Mutating an antibody Fv against a bacterial SET domain protein

The target is a bacterial SET domain-containing protein-lysine N-methyltransferase, with this sequence: MPKKIIQKALDRDFVRVGKSRIEGRGVFAKRKIPKGARIIEYKGKRRPVADLFTEREEEKAAHVYAFSLRPDTVIDGAIGGNESRFINHSCEPNCEAYTFDDKAYIYAMRDIGRGEELTFDYQLRRAFSAPRKKFDASDYICRCGSKNCLGTMLARNQRGSKG

The starting Fv, with heavy and light chains each numbered sequentially, is: VH: EVQLVQSGAEVKKPGESLRISCKGSGYDFTHTLISWVRQMPGKGLEWMGRILPTESLTNYSPSFQGHVTLSADKSISTAYLQWSSLKASDTAIYYCARSPFFKYRRIDSWGQGTLVTVSS VL: DIQMTQSPSSLSASVGDRVTITCRASQSIYNYLNWYQQKPGKAPKLLIYAADKLQSGVPSRFSGRLSGTDFTLTISSLQPEDFATYYCQQDFGNHSTFGQGTKVEIK

Here is the predicted structure of the unmutated complex.
């Protein structure tokens, strides 16, 4: 195969995982990603939201990769997931997620340069996946570094709650 | 200026097929969502579904899944709502509606509506 | 599916009145709630999106609030052009739904 054909096939693979300045691991553009491009599916096991109400520590850790698919259903990226589970939060993100046919996809909100970290707004995803009764607001502190950062990943209707 | 221009009123009989159209201008058709909304005479708004034209991806309301088909031809910036077999209860005004592709899904532009009358 | 319970179904008010319309979601929808105005024979018009964000070109007398699953639309001083039917719409996840509407009539 000519190098050009091989490189064209690889140009559909937009992402790599690496060390993030925001939090732990992050997802980075391997090449320029044009505005509106579908970047990656958020893969994982579909689970009832009710399963996330448990207080066990092992199950709380699994909530880190839970993506809201429907009011009653999450995609658990810890089980059968892909690189998308490492996409970090930003209050001023460059990506946005959309769901179609029971699949969730990450799209570029603007042109994303090579090497730029991909982010989307977690805003509501993690807060609804956990019981409100005993959550600690300090676990949702935002470190995205954006100019207009809210300081929290919690949705507006949750910020008055005691952790 | 964003505009959505729908095809004209239709008078049909039960069992007939129909496709109505919604042509967009003044925005990037490939970076938007097109929704369809039904309003029966004297009734409220009912969300039928939406399409992302660039991927031909759809969401259907459970009430309409299997009864209607959403499609799009991005080369002419046109979305379609189609029935394979109309029912008398399909008599309504049908709006196409545009949502920005990005953050905070909401319908910010509406077509003028297409009246579909299905009667014996 | 997410049910949106809109109240009241209708109300009568005078020019200058403060009007409040409510929607309650049957499940959490966070701030994925929009408000629309529809006048007879016309297509709907977006007023508020993301529960509390004013659409460009909409007068500042319109405002939205949320608390948990409760959402309100307020018109601070009703004007003659505000007599219309108002709808909330949730747009969370795969499916969207409208509330049943609130007709605001001249007293």

All structures here are computed, so every effect on binding is a prediction and none is a measurement.

Round 1 combines heavy Asn59Ala + light Tyr32Arg, and predicted affinity decreases. In the starting design, heavy Asn59 in CDR-H2 rests against target Phe100, and light Tyr32 in CDR-L1 against target Leu124. The mutant yields no reliable pose. Alanine offers less surface to Phe100, while arginine brings charge to a leucine contact near target Arg125. Either could contribute, and the starting design remains the running best.

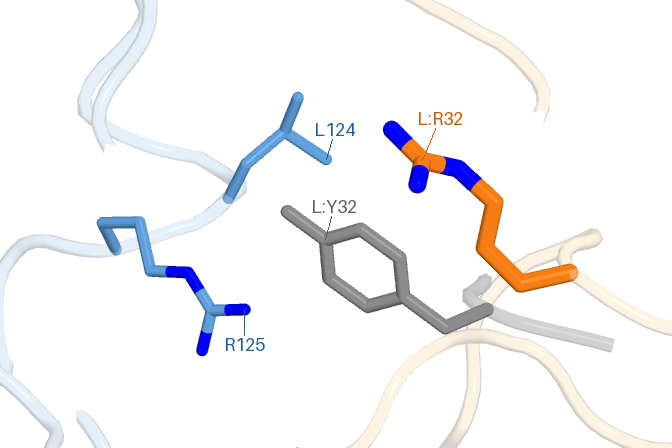
Light Tyr32Arg near target Leu124 and Arg125, with the old side chain in gray, the new one in orange and target residues in blue. Here and below, any dashes link polar atoms that lie close in one sampled model; some don't hold up in repeat predictions, and the text doesn't count them.

Round 2 tries heavy Leu52Met, which scores below the running best. Leu52, in CDR-H2, lies against Phe100 on a target strand. Methionine is also hydrophobic, but longer and more flexible. The mutant cannot be placed with confidence, so it is only an inference that this spot prefers the particular shape of leucine.

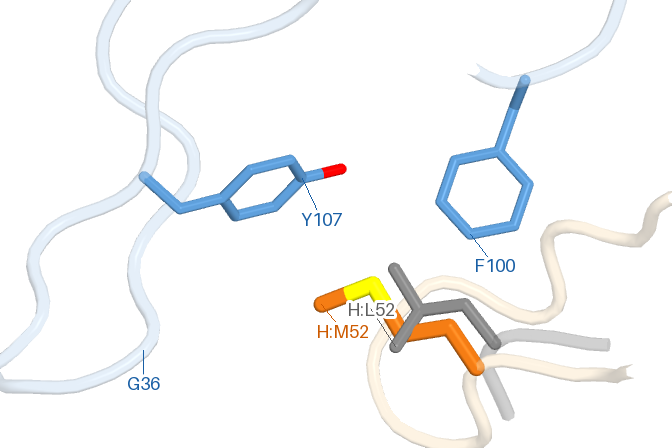
Heavy Leu52Met with target Gly36, Phe100 and Tyr107.

Round 3 makes light Tyr30Ser, and predicted affinity is essentially unchanged. The CDR-L1 tyrosine packs against target Leu124 and Ala155, whereas serine only grazes those residues, Gln123 and Asn157. The ring's contacts therefore seem to add little. The mutation is not adopted.

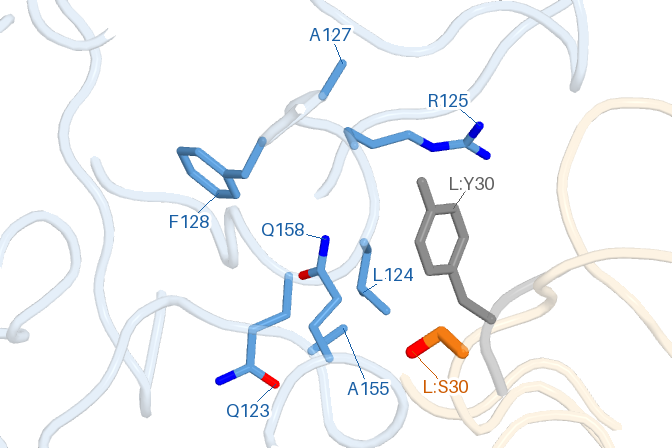
Light Tyr30Ser amid target residues including Gln123, Leu124 and Ala155.

In round 4, light Tyr32Ile + light Asp52Tyr gives a predicted loss. The pair removes the ring that meets target Leu124 and the CDR-L2 carboxylate that forms a salt bridge with target Arg156. Isoleucine has less reach than tyrosine, and tyrosine cannot supply aspartate's charge. No dependable pose emerges, and the two effects cannot be separated. The pair is dropped.

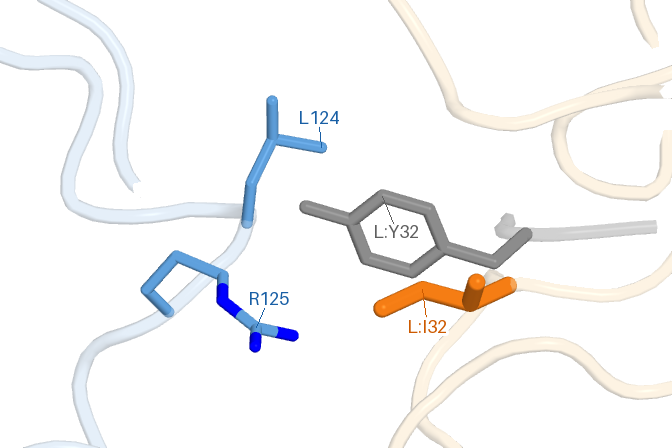
Light Tyr32Ile beside target Leu124 and Arg125.

Round 5 pairs heavy Phe102Ser + light Tyr30Asp, and the predicted effect is strongly negative. Heavy Phe102, in CDR-H3, lies across target Gly36, Ala108 and Met109, a surface that serine is probably too small and polar to cover. Light Tyr30 has already proved replaceable by serine, which raises suspicion of the heavy mutation, but the charge of aspartate could also be responsible. The mutant has no trustworthy pose to examine, and neither mutation is kept.

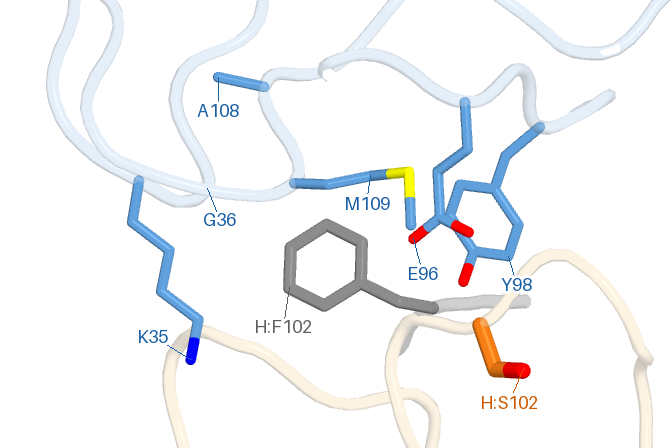
Heavy Phe102Ser with target Lys35, Gly36, Glu96, Tyr98, Ala108 and Met109.

Round 6 introduces light Gly93Leu, and predicted affinity increases. Glycine at this CDR-L3 position makes only glancing contact with target Thr99. Leucine reaches Ser68 and Arg70 on a target strand and Pro71 in the adjoining loop. The proline ring and the aliphatic stem of arginine are suitable partners for a nonpolar side chain, so the gain plausibly comes from covering unused surface. Light Asn94 trades its hydrogen bond to target Thr99 for packing against it, and heavy Phe102 gains contact with target Tyr98. This design becomes the running best.

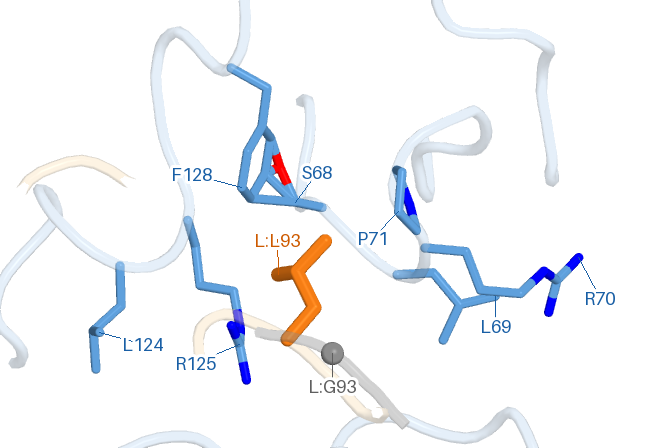
Light Gly93Leu among target residues including Ser68, Arg70 and Pro71.

Round 7 tests heavy Phe102Lys + light Leu93Pro, a combination far inferior by the score. In the running best, heavy Phe102 contacts target Lys35, Gly36, Glu96, Tyr98, Tyr107, Ala108 and Met109, and its backbone hydrogen-bonds to Tyr98. Lysine replaces that broad ring with a flexible, charged chain. Proline, meanwhile, removes the leucine that covers target Ser68, Arg70 and Pro71, and constrains the CDR-L3 backbone. Both are plausible liabilities, but the pose is too uncertain to show what happens. The pair is discarded.

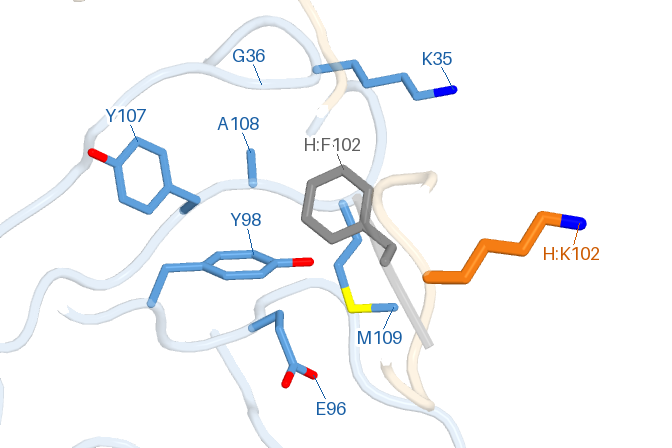
Heavy Phe102Lys with surrounding target residues including Gly36, Tyr98, Tyr107 and Met109.

With light Gln27Leu + light Ile29Val, round 8 produces a predicted gain. Both positions are in CDR-L1. Residue 27 rests on target Pro71 before and after, and leucine may be the better match for that nonpolar ring. Neither isoleucine nor valine at 29 makes lasting contact with the target, so any effect there is probably through loop shape. Elsewhere, heavy Glu55 gains a hydrogen bond to target Tyr107, and heavy Phe102 loses its backbone bond to Tyr98. The gain belongs to the pair, and both mutations enter the running best.

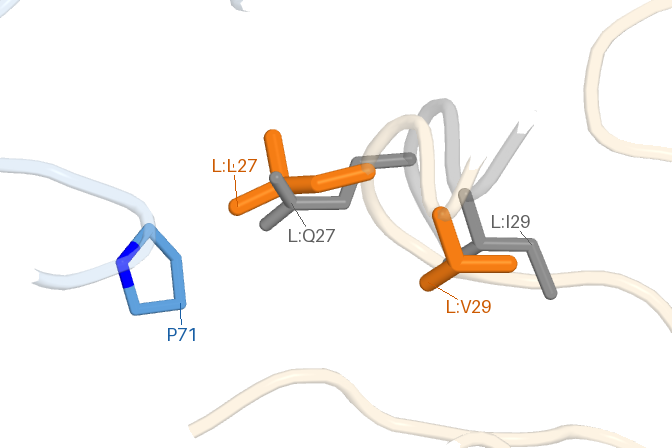
Light Gln27Leu + light Ile29Val with target Pro71.

Round 9 makes heavy Thr32Val, and the predicted effect is neutral. This CDR-H1 position has no persistent target contact with either side chain. Exchanging a hydroxyl for a methyl group keeps roughly the same shape and apparently matters little here. Threonine stays.

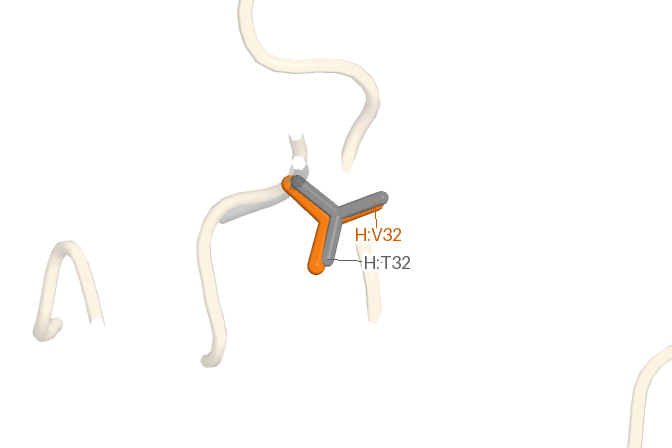
Heavy Thr32Val, with no target residue near enough to draw.

Round 10 returns to light Tyr30Ser, which scores level with the running best. In this background the tyrosine packs only against target Ala155, and serine brushes Gln123, Ala155 and Asn157. The ring again appears dispensable, but removing it brings no predicted advantage, so the running best is unchanged.

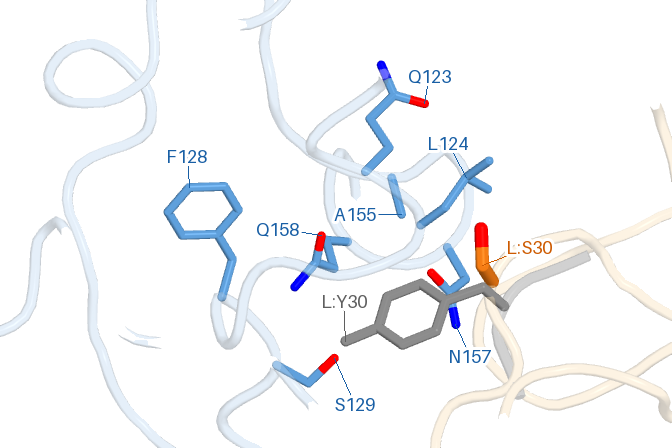
Light Tyr30Ser near target residues including Gln123, Ala155 and Asn157.

Round 11 combines heavy Lys103Gly + light Tyr30Ser and scores above the running best. Heavy Lys103, in CDR-H3, packs against target Met109 and makes a backbone hydrogen bond to Glu96. Glycine holds neither contact, and light Ser30 only skims target Gln123 and Asn157. The neighbors adjust: heavy Phe101 gains contact with target Gly36, heavy Leu33 packs against Tyr98, and the backbone bond to Tyr98 passes from heavy Phe101 to Phe102. Light Leu93 loses contact with target Ser68.

This design differs from that of round 10 only by Lys103Gly, which points to the glycine as the source of the gain, at least alongside Ser30. Its backbone freedom may let the two adjacent phenylalanines settle more favorably. Both mutations are carried forward.

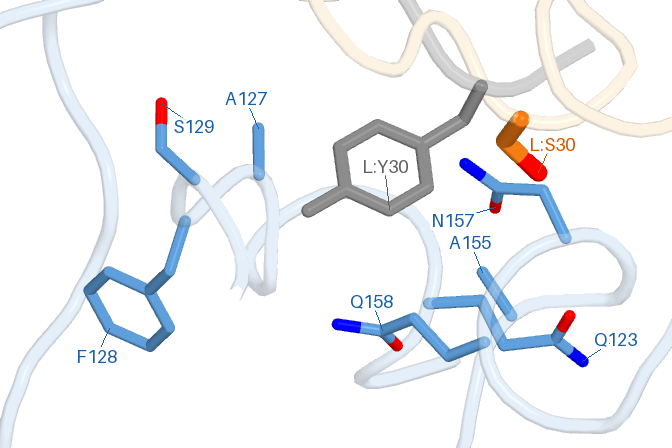
Light Tyr30Ser with nearby target residues including Gln123, Ala155 and Asn157.

Round 12 tries heavy His31Asp + heavy Phe101Leu, and predicted affinity decreases sharply. His31 in CDR-H1 lies against target Gly36, while aspartate makes only marginal contact with Lys35. Phe101 spans target Gly36, Tyr98 and Tyr107, but leucine retains just Tyr98, adding a backbone hydrogen bond to it. Heavy Leu33 also loses Tyr98, and heavy Arg105 loses its hydrogen bond to the backbone of target Ala97. A new backbone bond from heavy Gly103 to target Glu96 and renewed contact between light Leu93 and target Ser68 evidently do not compensate. Both mutations remove a flat ring from Gly36, which may explain the loss, though their shares are unknown. Neither is retained.

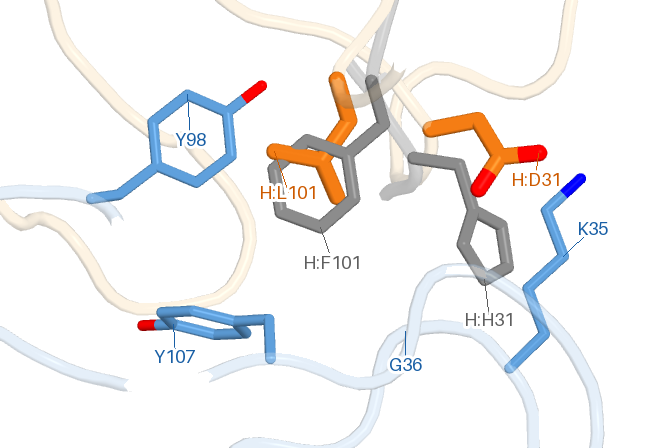
Heavy His31Asp + heavy Phe101Leu with target Lys35, Gly36, Tyr98 and Tyr107.

In round 13, heavy Phe102Trp is inferior by the score. Of the broad patch that phenylalanine covers, tryptophan keeps only target Met109, and the backbone bond to Tyr98 disappears. Light Tyr32 loses target Leu124, although light Leu93 regains Ser68. The larger indole seems unable to sit where the phenyl ring does. Together with the less conclusive serine and lysine rounds, this suggests that the site wants both the size and the nonpolar character of phenylalanine, which stays.

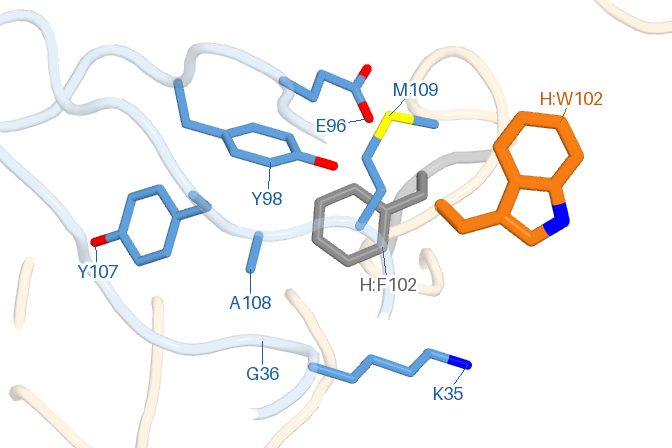
Heavy Phe102Trp with target residues including Lys35, Gly36, Tyr98, Tyr107 and Met109.

Round 14 makes heavy Leu52Ile, and the predicted effect is negative. Isoleucine touches target Phe100 and Tyr107 just as leucine does. The differences appear in CDR-H3, where heavy Phe101 loses target Tyr107 and heavy Phe102 loses Lys35 and Gly36. Branching closer to the backbone may shift how the binder sits. As with methionine, hydrophobicity alone seems insufficient, and leucine is kept.

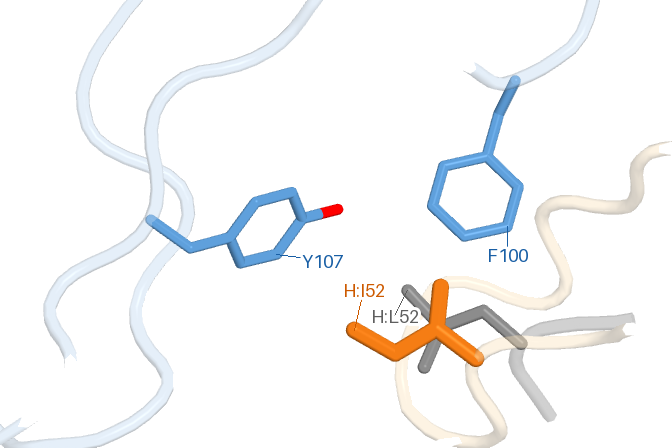
Heavy Leu52Ile against target Phe100 and Tyr107.

The best design overall comes from round 11 and carries heavy Lys103Gly + light Gln27Leu + light Ile29Val + light Tyr30Ser + light Gly93Leu. It scores far above the start, and its modeled interface is of moderate confidence. Its sequence is: VH: EVQLVQSGAEVKKPGESLRISCKGSGYDFTHTLISWVRQMPGKGLEWMGRILPTESLTNYSPSFQGHVTLSADKSISTAYLQWSSLKASDTAIYYCARSPFFGYRRIDSWGQGTLVTVSS VL: DIQMTQSPSSLSASVGDRVTITCRASLSVSNYLNWYQQKPGKAPKLLIYAADKLQSGVPSRFSGRLSGTDFTLTISSLQPEDFATYYCQQDFLNHSTFGQGTKVEIK

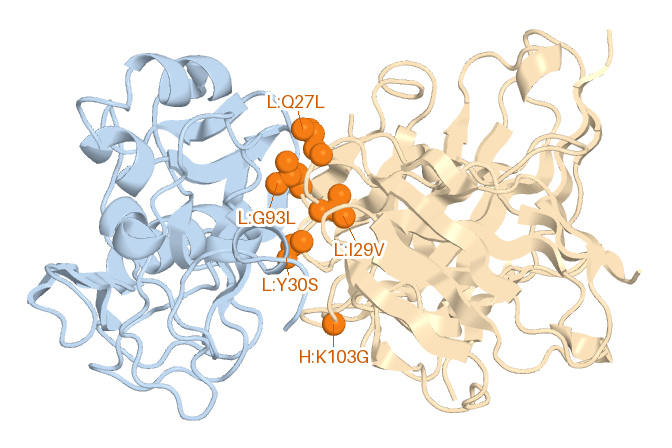
The whole final complex, with the target in pale blue, the binder in pale orange and side chains that differ from the start as orange spheres.

The predictions favor a heavy chain that closely fits the target's aromatic strand residues Tyr98, Phe100 and Tyr107 and the nearby Gly36 and Met109. That means phenylalanine at heavy 102, leucine at heavy 52 and a flexible glycine at heavy 103. Heavy His31 and Phe101 are best kept too, though they are tested only together. Heavy Leu33, Leu57 and Asn59 add packing, while salt bridges join heavy Glu55 to target Arg38 and heavy Arg105 to target Glu96. Of these supporting residues, none is tested alone.

On the light chain, the predictions favor nonpolar coverage around target Arg70 and Pro71, supplied by Leu93 and by Leu27, the latter tested only with Val29. Light Tyr32 and Phe92 cover target Leu124, and both combinations that replace Tyr32 score lower. Light 30 accepts tyrosine or serine, and heavy 32 accepts threonine or valine. The changes to avoid are a bulkier ring at heavy 102, methionine or isoleucine at heavy 52 and, on the evidence of paired mutations, smaller or charged side chains in place of the heavy-chain rings around target Gly36.